# Replacements in a nanobody against a DUF3630 protein

The target was a DUF3630 domain-containing protein from Gammaproteobacteria.

Target sequence: MSPITIQSITLVNNQITVLFDQHWFQENITTLRHLLLNNISSLCIKEMVIGADLENVRFQWLDTEFIVNFDYYSQSCWFETQGHDNLAETLALFNLLTQNNNNHV

Starting nanobody, numbered sequentially along its chain: QVQLVETGGGLVQPGGSLRLSCTASGYTASYYIDNWVRQAPGKGLEWLSGINSTNGATYYVDSVKGRFTISRDNAKNTLYLQMNSLQPDDTAVYFCARVDFGGNKVEFLYWGQGTQVTVSS

This is the structural model for those sequences.
């Protein structure tokens, strides 16, 4: 079984969407979260919510709260901000994620 | 501190072209990414293109590949977006933004004031 990697990261409608290179399951979510967030300095995890089909992690970075969501039923992964529009911080996170992953072309 | 100022927006007919400029003044970091983003009326932020200061690599969202070209003139400290084959759904406020990095850390984020592009028949 080859490691799951990031296929693409995109930013549309204030939402960062991540596509992985293979099908993943609930048991992979910890590994996928690690892949996305582990190398981001000054990130503080605030809450992790585990549901039947959806897991999300609320975290604070650059004084902004984000949620990363994993829905394994739909095979979706996306970041959003908590509450109001935080365009500048969302772009900064998008650029950092693409830098760290090096697979966005 | 860095200031970013966009110019080059305006009204254009479908199929037309515009070139946006973003002139940066002030400090220049050793590593940064320059970005073009847009926000259409009633919609959220859409990232379009980026250029890496260190290796010059360029990136595009699929919807603009082949129509839009990002470039830099380092002597003028100016970022460009050449937009060809413009259509009404390209109507938006276009922003340039710079993310300065130190290692794996965002040091600063700078955001221009935006320039309006309107594509209307």
């Amino acid at each position: 079984m080859s490691p799951i990697t990031i296929q693409s990261i995109t930013l549309v409608n204030n939402q960062i969407t991540v596509l992985f290179d293979q099908h993943w399951f609930q048991e992979n979510i910890t590994t996928l979260r690690h892949l996305l967030l582990n190398n981001i300095s000054s990130l503080c995890i605030k809450e992790m919510v585990i549901g039947a089909d959806l897991e999300n992690v609320r975290f604070q970075w650059l004084d902004t709260e984000f949620i990363v969501n994993f829905d394994y039923y739909s095979q979706s992964c996306w970041f959003e901000t908590q509450g109001h529009d935080n365009l500048a911080e969302t772009l900064a996170l998008f650029n950092l994620l693409t830098q760290n992953n090096n697979n966005h072309v | 501190q860095v200031q970013l100022v966009e110019t080059g927006g305006g009204l254009v007919q479908p199929g037309g072209s515009l070139r946006l400029s973003c002139t940066a003044s002030g400090y220049t970091a050793s590593y940064y990414i320059d970005n073009w983003v847009r926000q259409a009326p009633g919609k959220g932020l859409e990232w379009l293109s980026g250029i890496n200061s260190t290796n010059g690599a360029t990136y595009y969202v699929d919807s603009v590949k082949g129509r839009f070209t990002i470039s830099r003139d380092n002597a003028k400290n100016t970022l460009y977006l050449q937009m060809n084959s413009l259509q009404p759904d390209d109507t938006a406020v276009y922003f340039c933004a710079r993310v300065d990095f130190g290692g794996n850390k965002v040091e600063f984020l700078y955001w221009g004031q935006g320039t309006q592009v309107t594509v209307s028949s």

No experiment stands behind these structures or binding outcomes; all are computed predictions.

## Round 1: I33S

The binder's I33, in CDR1, rested against target N95. With I33S introduced, predicted affinity fell sharply. The variant could not be placed reliably on the target, perhaps because small, polar serine gave up the packing that isoleucine supplied.

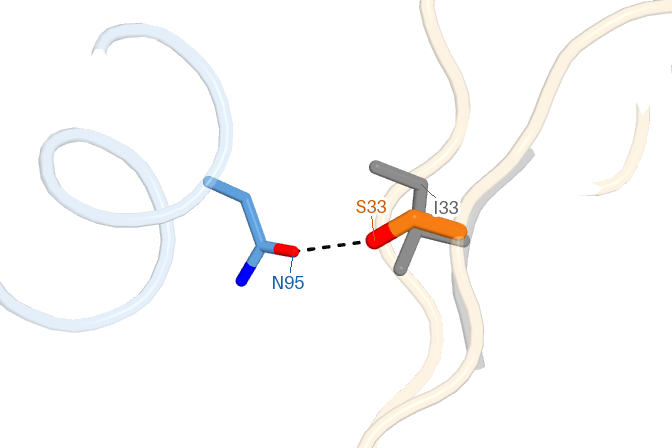
I33S beside target N95, with the old side chain in gray, the new one in orange and the target in blue. Dashes in these pictures mark polar contacts in a single prediction; only those that persist from model to model count as bonds in the text.

## Round 2: L109I

The binder's L109, in CDR3, touched A88 on a target helix. According to the model, L109I likely enhanced binding. Isoleucine kept that contact and added target A92, so its branch near the backbone probably fitted better over these small alanines. Elsewhere, binder Y31 gained a hydrogen bond to target Q99, and binder Y59 lost contact with target H104. L109I was carried forward.

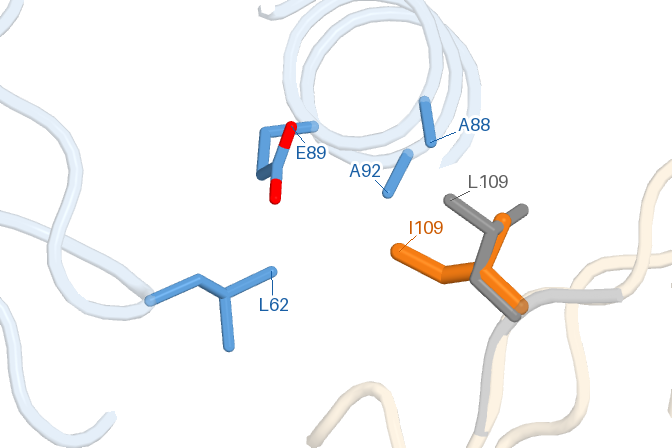
L109I with target L62, A88, E89 and A92.

## Round 3: F101I

The ring of binder F101, in CDR3, lay against target N95 and L96. The predicted interface for F101I was far worse than that of the best design so far. Isoleucine touched the same residues, so the contacts did not explain the loss.

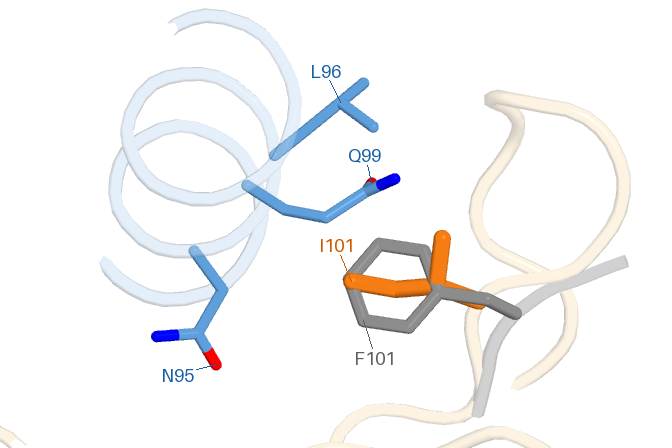
F101I with target N95, L96 and Q99.

## Round 4: V99T

The binder's V99, in CDR3, sat against target A92. The V99T variant was predicted to bind far less tightly than the best design so far. No dependable binding arrangement emerged. Threonine has nearly the shape of valine, which suggested that its hydroxyl was unwelcome at this nonpolar contact.

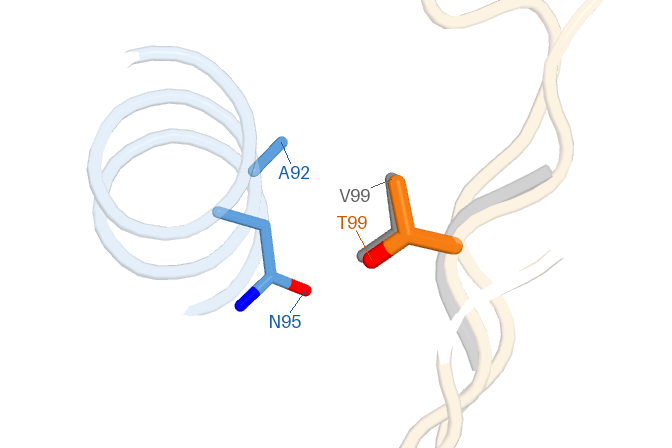
V99T laid onto the earlier design's pose, with target A92 and N95.

## Round 5: I33T

This replacement put threonine at binder position 33, where isoleucine met target N95. With I33T introduced, computed affinity dropped steeply. The model found no convincing placement. Keeping a branched side chain was apparently not enough when it was also shorter and more polar.

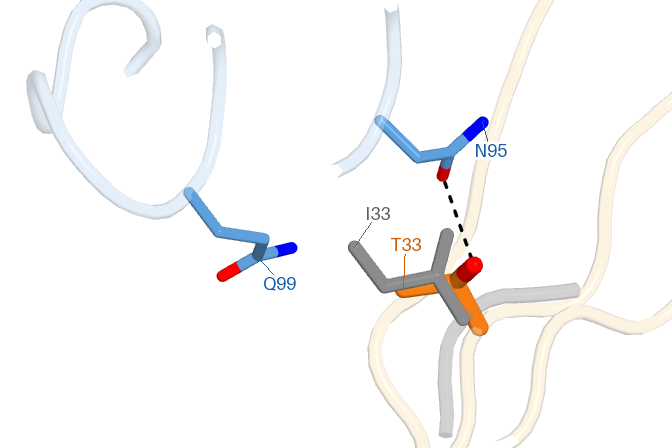
I33T with target N95 and Q99.

## Round 6: N52D and F101I

Binder N52, in CDR2, had no lasting target contact, while binder F101 touched target N95 and L96. By the model's account, N52D with F101I likely diminished binding greatly.

D52 only grazed target N102, and I101 touched target N95, L96 and Q99. Binder Y59 and V99 gained contacts with target T98 and L91, respectively, but binder L45 lost a backbone hydrogen bond to target N14. F101I had already fared poorly alone, so the effect of N52D remained unclear.

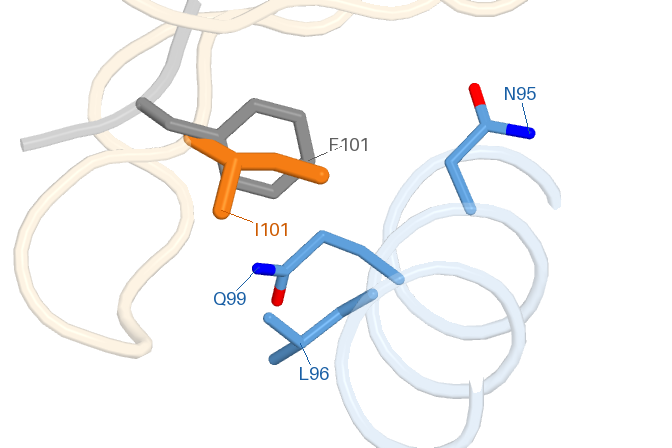
F101I in the double variant, with target N95, L96 and Q99.

## Round 7: I33V and Y59I

Binder I33 leaned on target N95, and binder Y59, in CDR2, brushed target V105. The modelled interface for I33V with Y59I was much poorer than that of the best design so far. V33 still reached N95, whereas I59 had no steady partner. Both side chains had shrunk, and either could have been responsible.

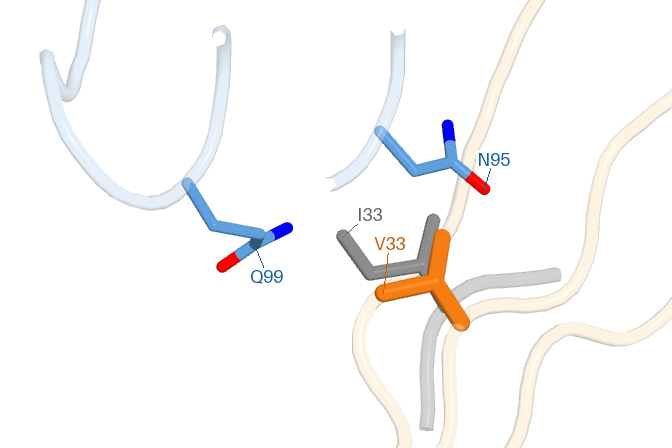
I33V with target N95 and Q99.

## Round 8: N35S

The binder's N35, in CDR1, touched target L91 and hydrogen-bonded to target N95. The N35S variant was expected to bind much less tightly than the best design so far. Its position on the target became uncertain. Serine was probably too short to make both contacts.

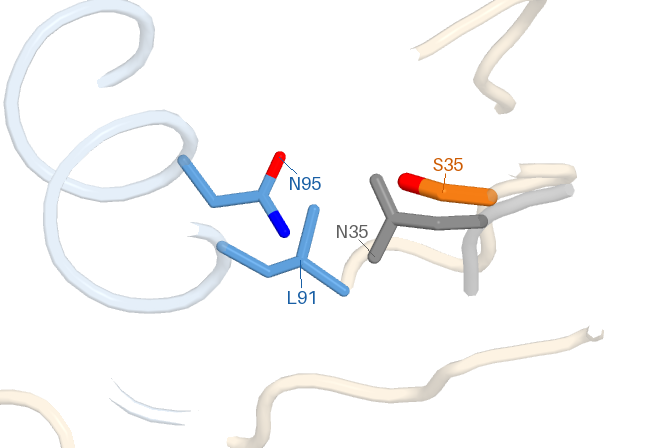
N35S with target L91 and N95.

## Round 9: Y59V

Binder Y59 made only glancing contact with target V105. With Y59V introduced, predicted affinity fell a long way. Valine made no stable target contact, though losing so faint a touch hardly explained the size of the drop.

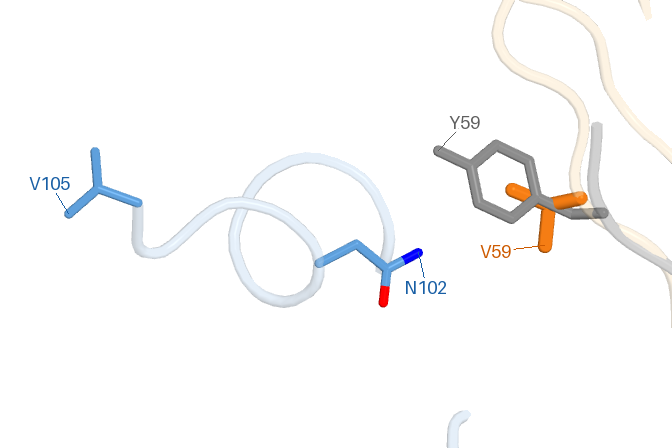
Y59V with target N102 and V105.

## Round 10: I109R

Binder I109 covered target A88 and A92. The model indicated that I109R likely weakened binding severely. It gave no trustworthy complex. A long, charged arginine probably suited the alanine patch poorly, even with the target's acidic E89 nearby.

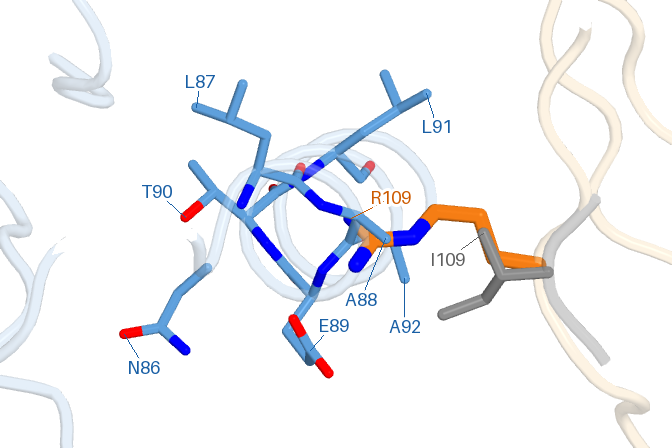
I109R laid onto the earlier design's pose, with target residues N86 through A92.

## Round 11: I33L

Binder I33, lying against target N95, was exchanged for its isomer leucine. The computed interface for I33L was far worse than that of the best design so far. Leucine still touched N95, leaving no lost contact to blame. The position seemed sensitive to shape, beyond size and hydrophobicity.

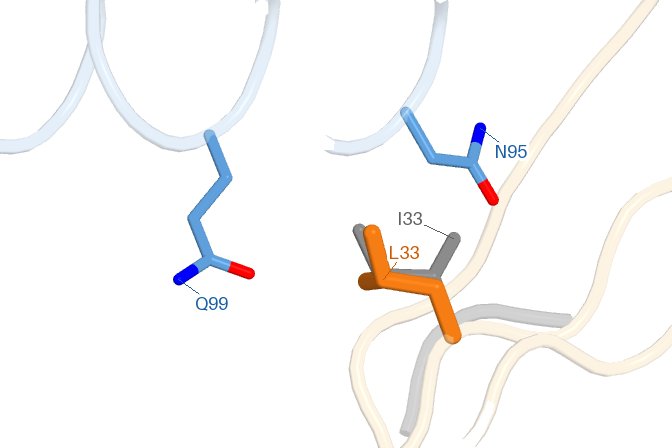
I33L with target N95 and Q99.

## Round 12: F101V and I109D

In the binder's CDR3, F101 met target N95 and L96, and I109 met target A88 and A92. The variant with F101V and I109D was predicted to bind far more weakly than the best design so far. It settled into no reliable orientation. Lost bulk at 101, a charge against the alanines at 109, or both could have been the cause.

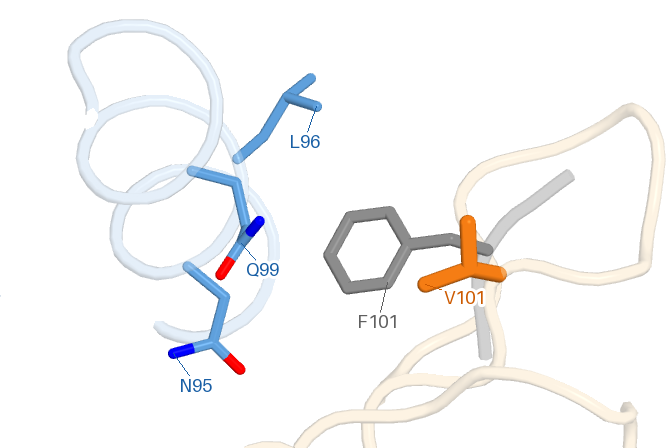
F101V laid onto the earlier design's pose, with target N95, L96 and Q99.

## Round 13: I33L and F101Y

Binder I33 and F101 both touched target N95, and F101 also reached target L96. With I33L and F101Y introduced, modelled affinity fell heavily. The binder could not be positioned with confidence. Since I33L alone had been costly, this round said little about tyrosine at 101.

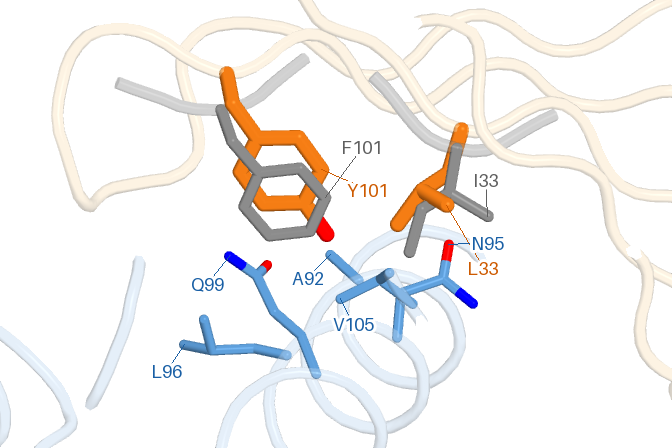
F101Y and I33L with target A92, N95, L96, Q99 and V105.

## Round 14: Y31N and V99I

Binder Y31, in CDR1, lay against target Q99 and hydrogen-bonded to it, while binder V99 touched target A92. From the model, Y31N with V99I likely had little net effect on binding.

N31 had no steady contact, but the larger I99 reached target L91, A92 and N95, and binder F101 gained target Q99. Added packing may have offset the lost tyrosine contacts, although neither replacement was tried alone. The pair was not kept.

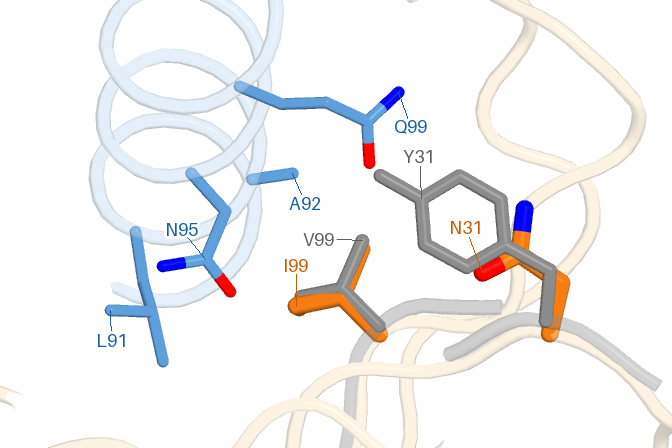
V99I and Y31N with target L91, A92, N95 and Q99.

## Round 15: Y59D and F101I

Binder Y59 skimmed target V105, and binder F101 rested on target N95 and L96. The predicted interface for Y59D with F101I was better than that of the best design so far, and both were carried forward.

D59 hydrogen-bonded to target H104, and I101 touched target L96 and Q99. Binder N104 gained a backbone hydrogen bond to target S41, and binder I109 added target E89. Only Y59D separated this variant from that of round 3, so aspartate made the difference when I101 was present. Its carboxylate plausibly offered histidine a partner that valine and isoleucine could not. Whether Y59D would help alone was not tested.

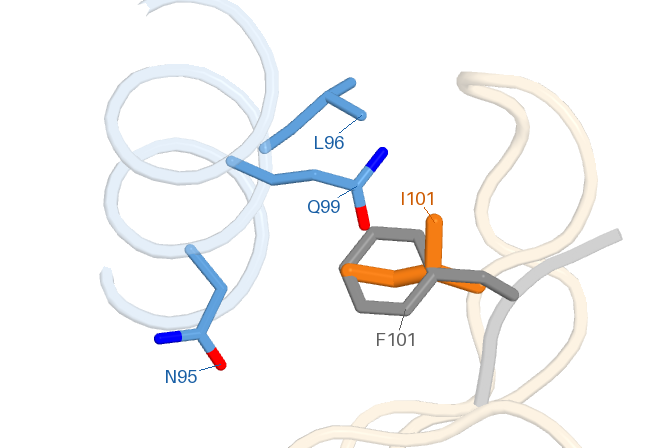
F101I in this double variant, with target N95, L96 and Q99.

## Round 16: F108K

The binder's F108, in CDR3, had no consistent contact with the target. The F108K variant was predicted to bind more tightly than the best design so far, and it was kept. Lysine had no steady partner either, so contacts did not explain the gain. An indirect effect on the loop or on surface charge was possible.

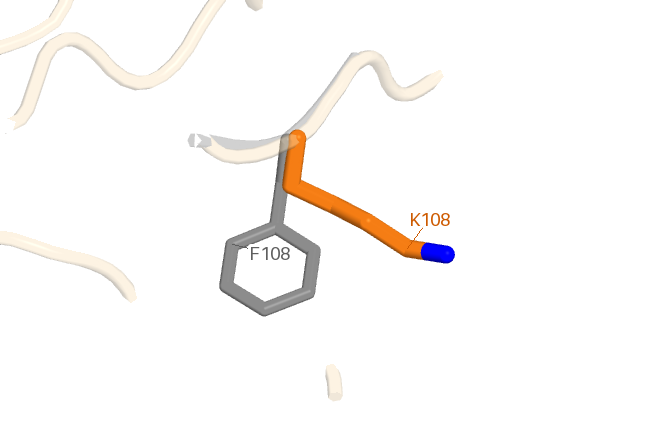
F108K, with no target residue close enough to be drawn.

## Round 17: N35D

Binder N35 lay against target L91 and hydrogen-bonded to target N95. With N35D introduced, predicted affinity fell sharply. Aspartate kept both contacts, and binder I33, N52 and D59 all gained contact with target V105, so the contacts gave no reason for the loss. A negative charge beside the nonpolar L91 may have been costly to strip of water.

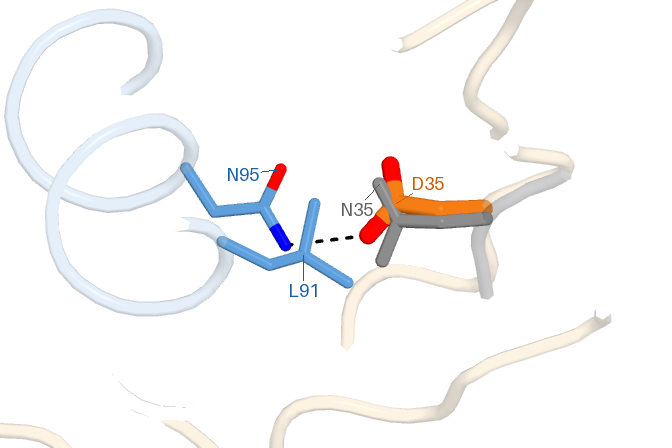
N35D with target L91 and N95.

## The final design and what the predictions favored

The best design overall came from round 16 and carried Y59D, F101I, F108K and L109I. Its predicted binding was far better than that of the start, and its interface was modelled with confidence.

Final sequence: QVQLVETGGGLVQPGGSLRLSCTASGYTASYYIDNWVRQAPGKGLEWLSGINSTNGATDYVDSVKGRFTISRDNAKNTLYLQMNSLQPDDTAVYFCARVDIGGNKVEKIYWGQGTQVTVSS

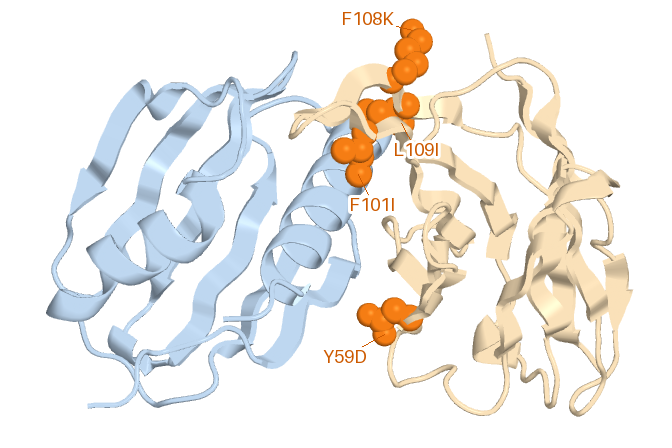
The whole final complex, with the target in pale blue, the binder in pale orange and the side chains that differ from the start as orange spheres.

The binder's framework supplied much of the modelled interface. G44, L45 and W47 made backbone hydrogen bonds along the target stretch containing L11, N13 and N14. The hydrophobic V37, L45, W47 and W111 together covered target L11, L87, A88, L91 and F94. None of these framework positions was varied.

The binder's loops mainly met the target's helical surface from A88 to Q99. There the predictions favored isoleucine at binder position 33, where even leucine fared badly, and asparagine at 35, probably for its reach and neutral amide. They favored isoleucine at 109 and a nonpolar branched residue at 99 against the target's alanines. Binder Y31 held target Q99, and binder V106 touched target W61 and A92.

Aspartate at binder position 59 was favored together with isoleucine at 101, although their round 15 contacts were not among those seen in the final model. Lysine at 108 was favored without steady contact. The predictions argued against serine or threonine at 33, serine or aspartate at 35, valine at 59, threonine at 99, arginine at 109, and F101I without Y59D.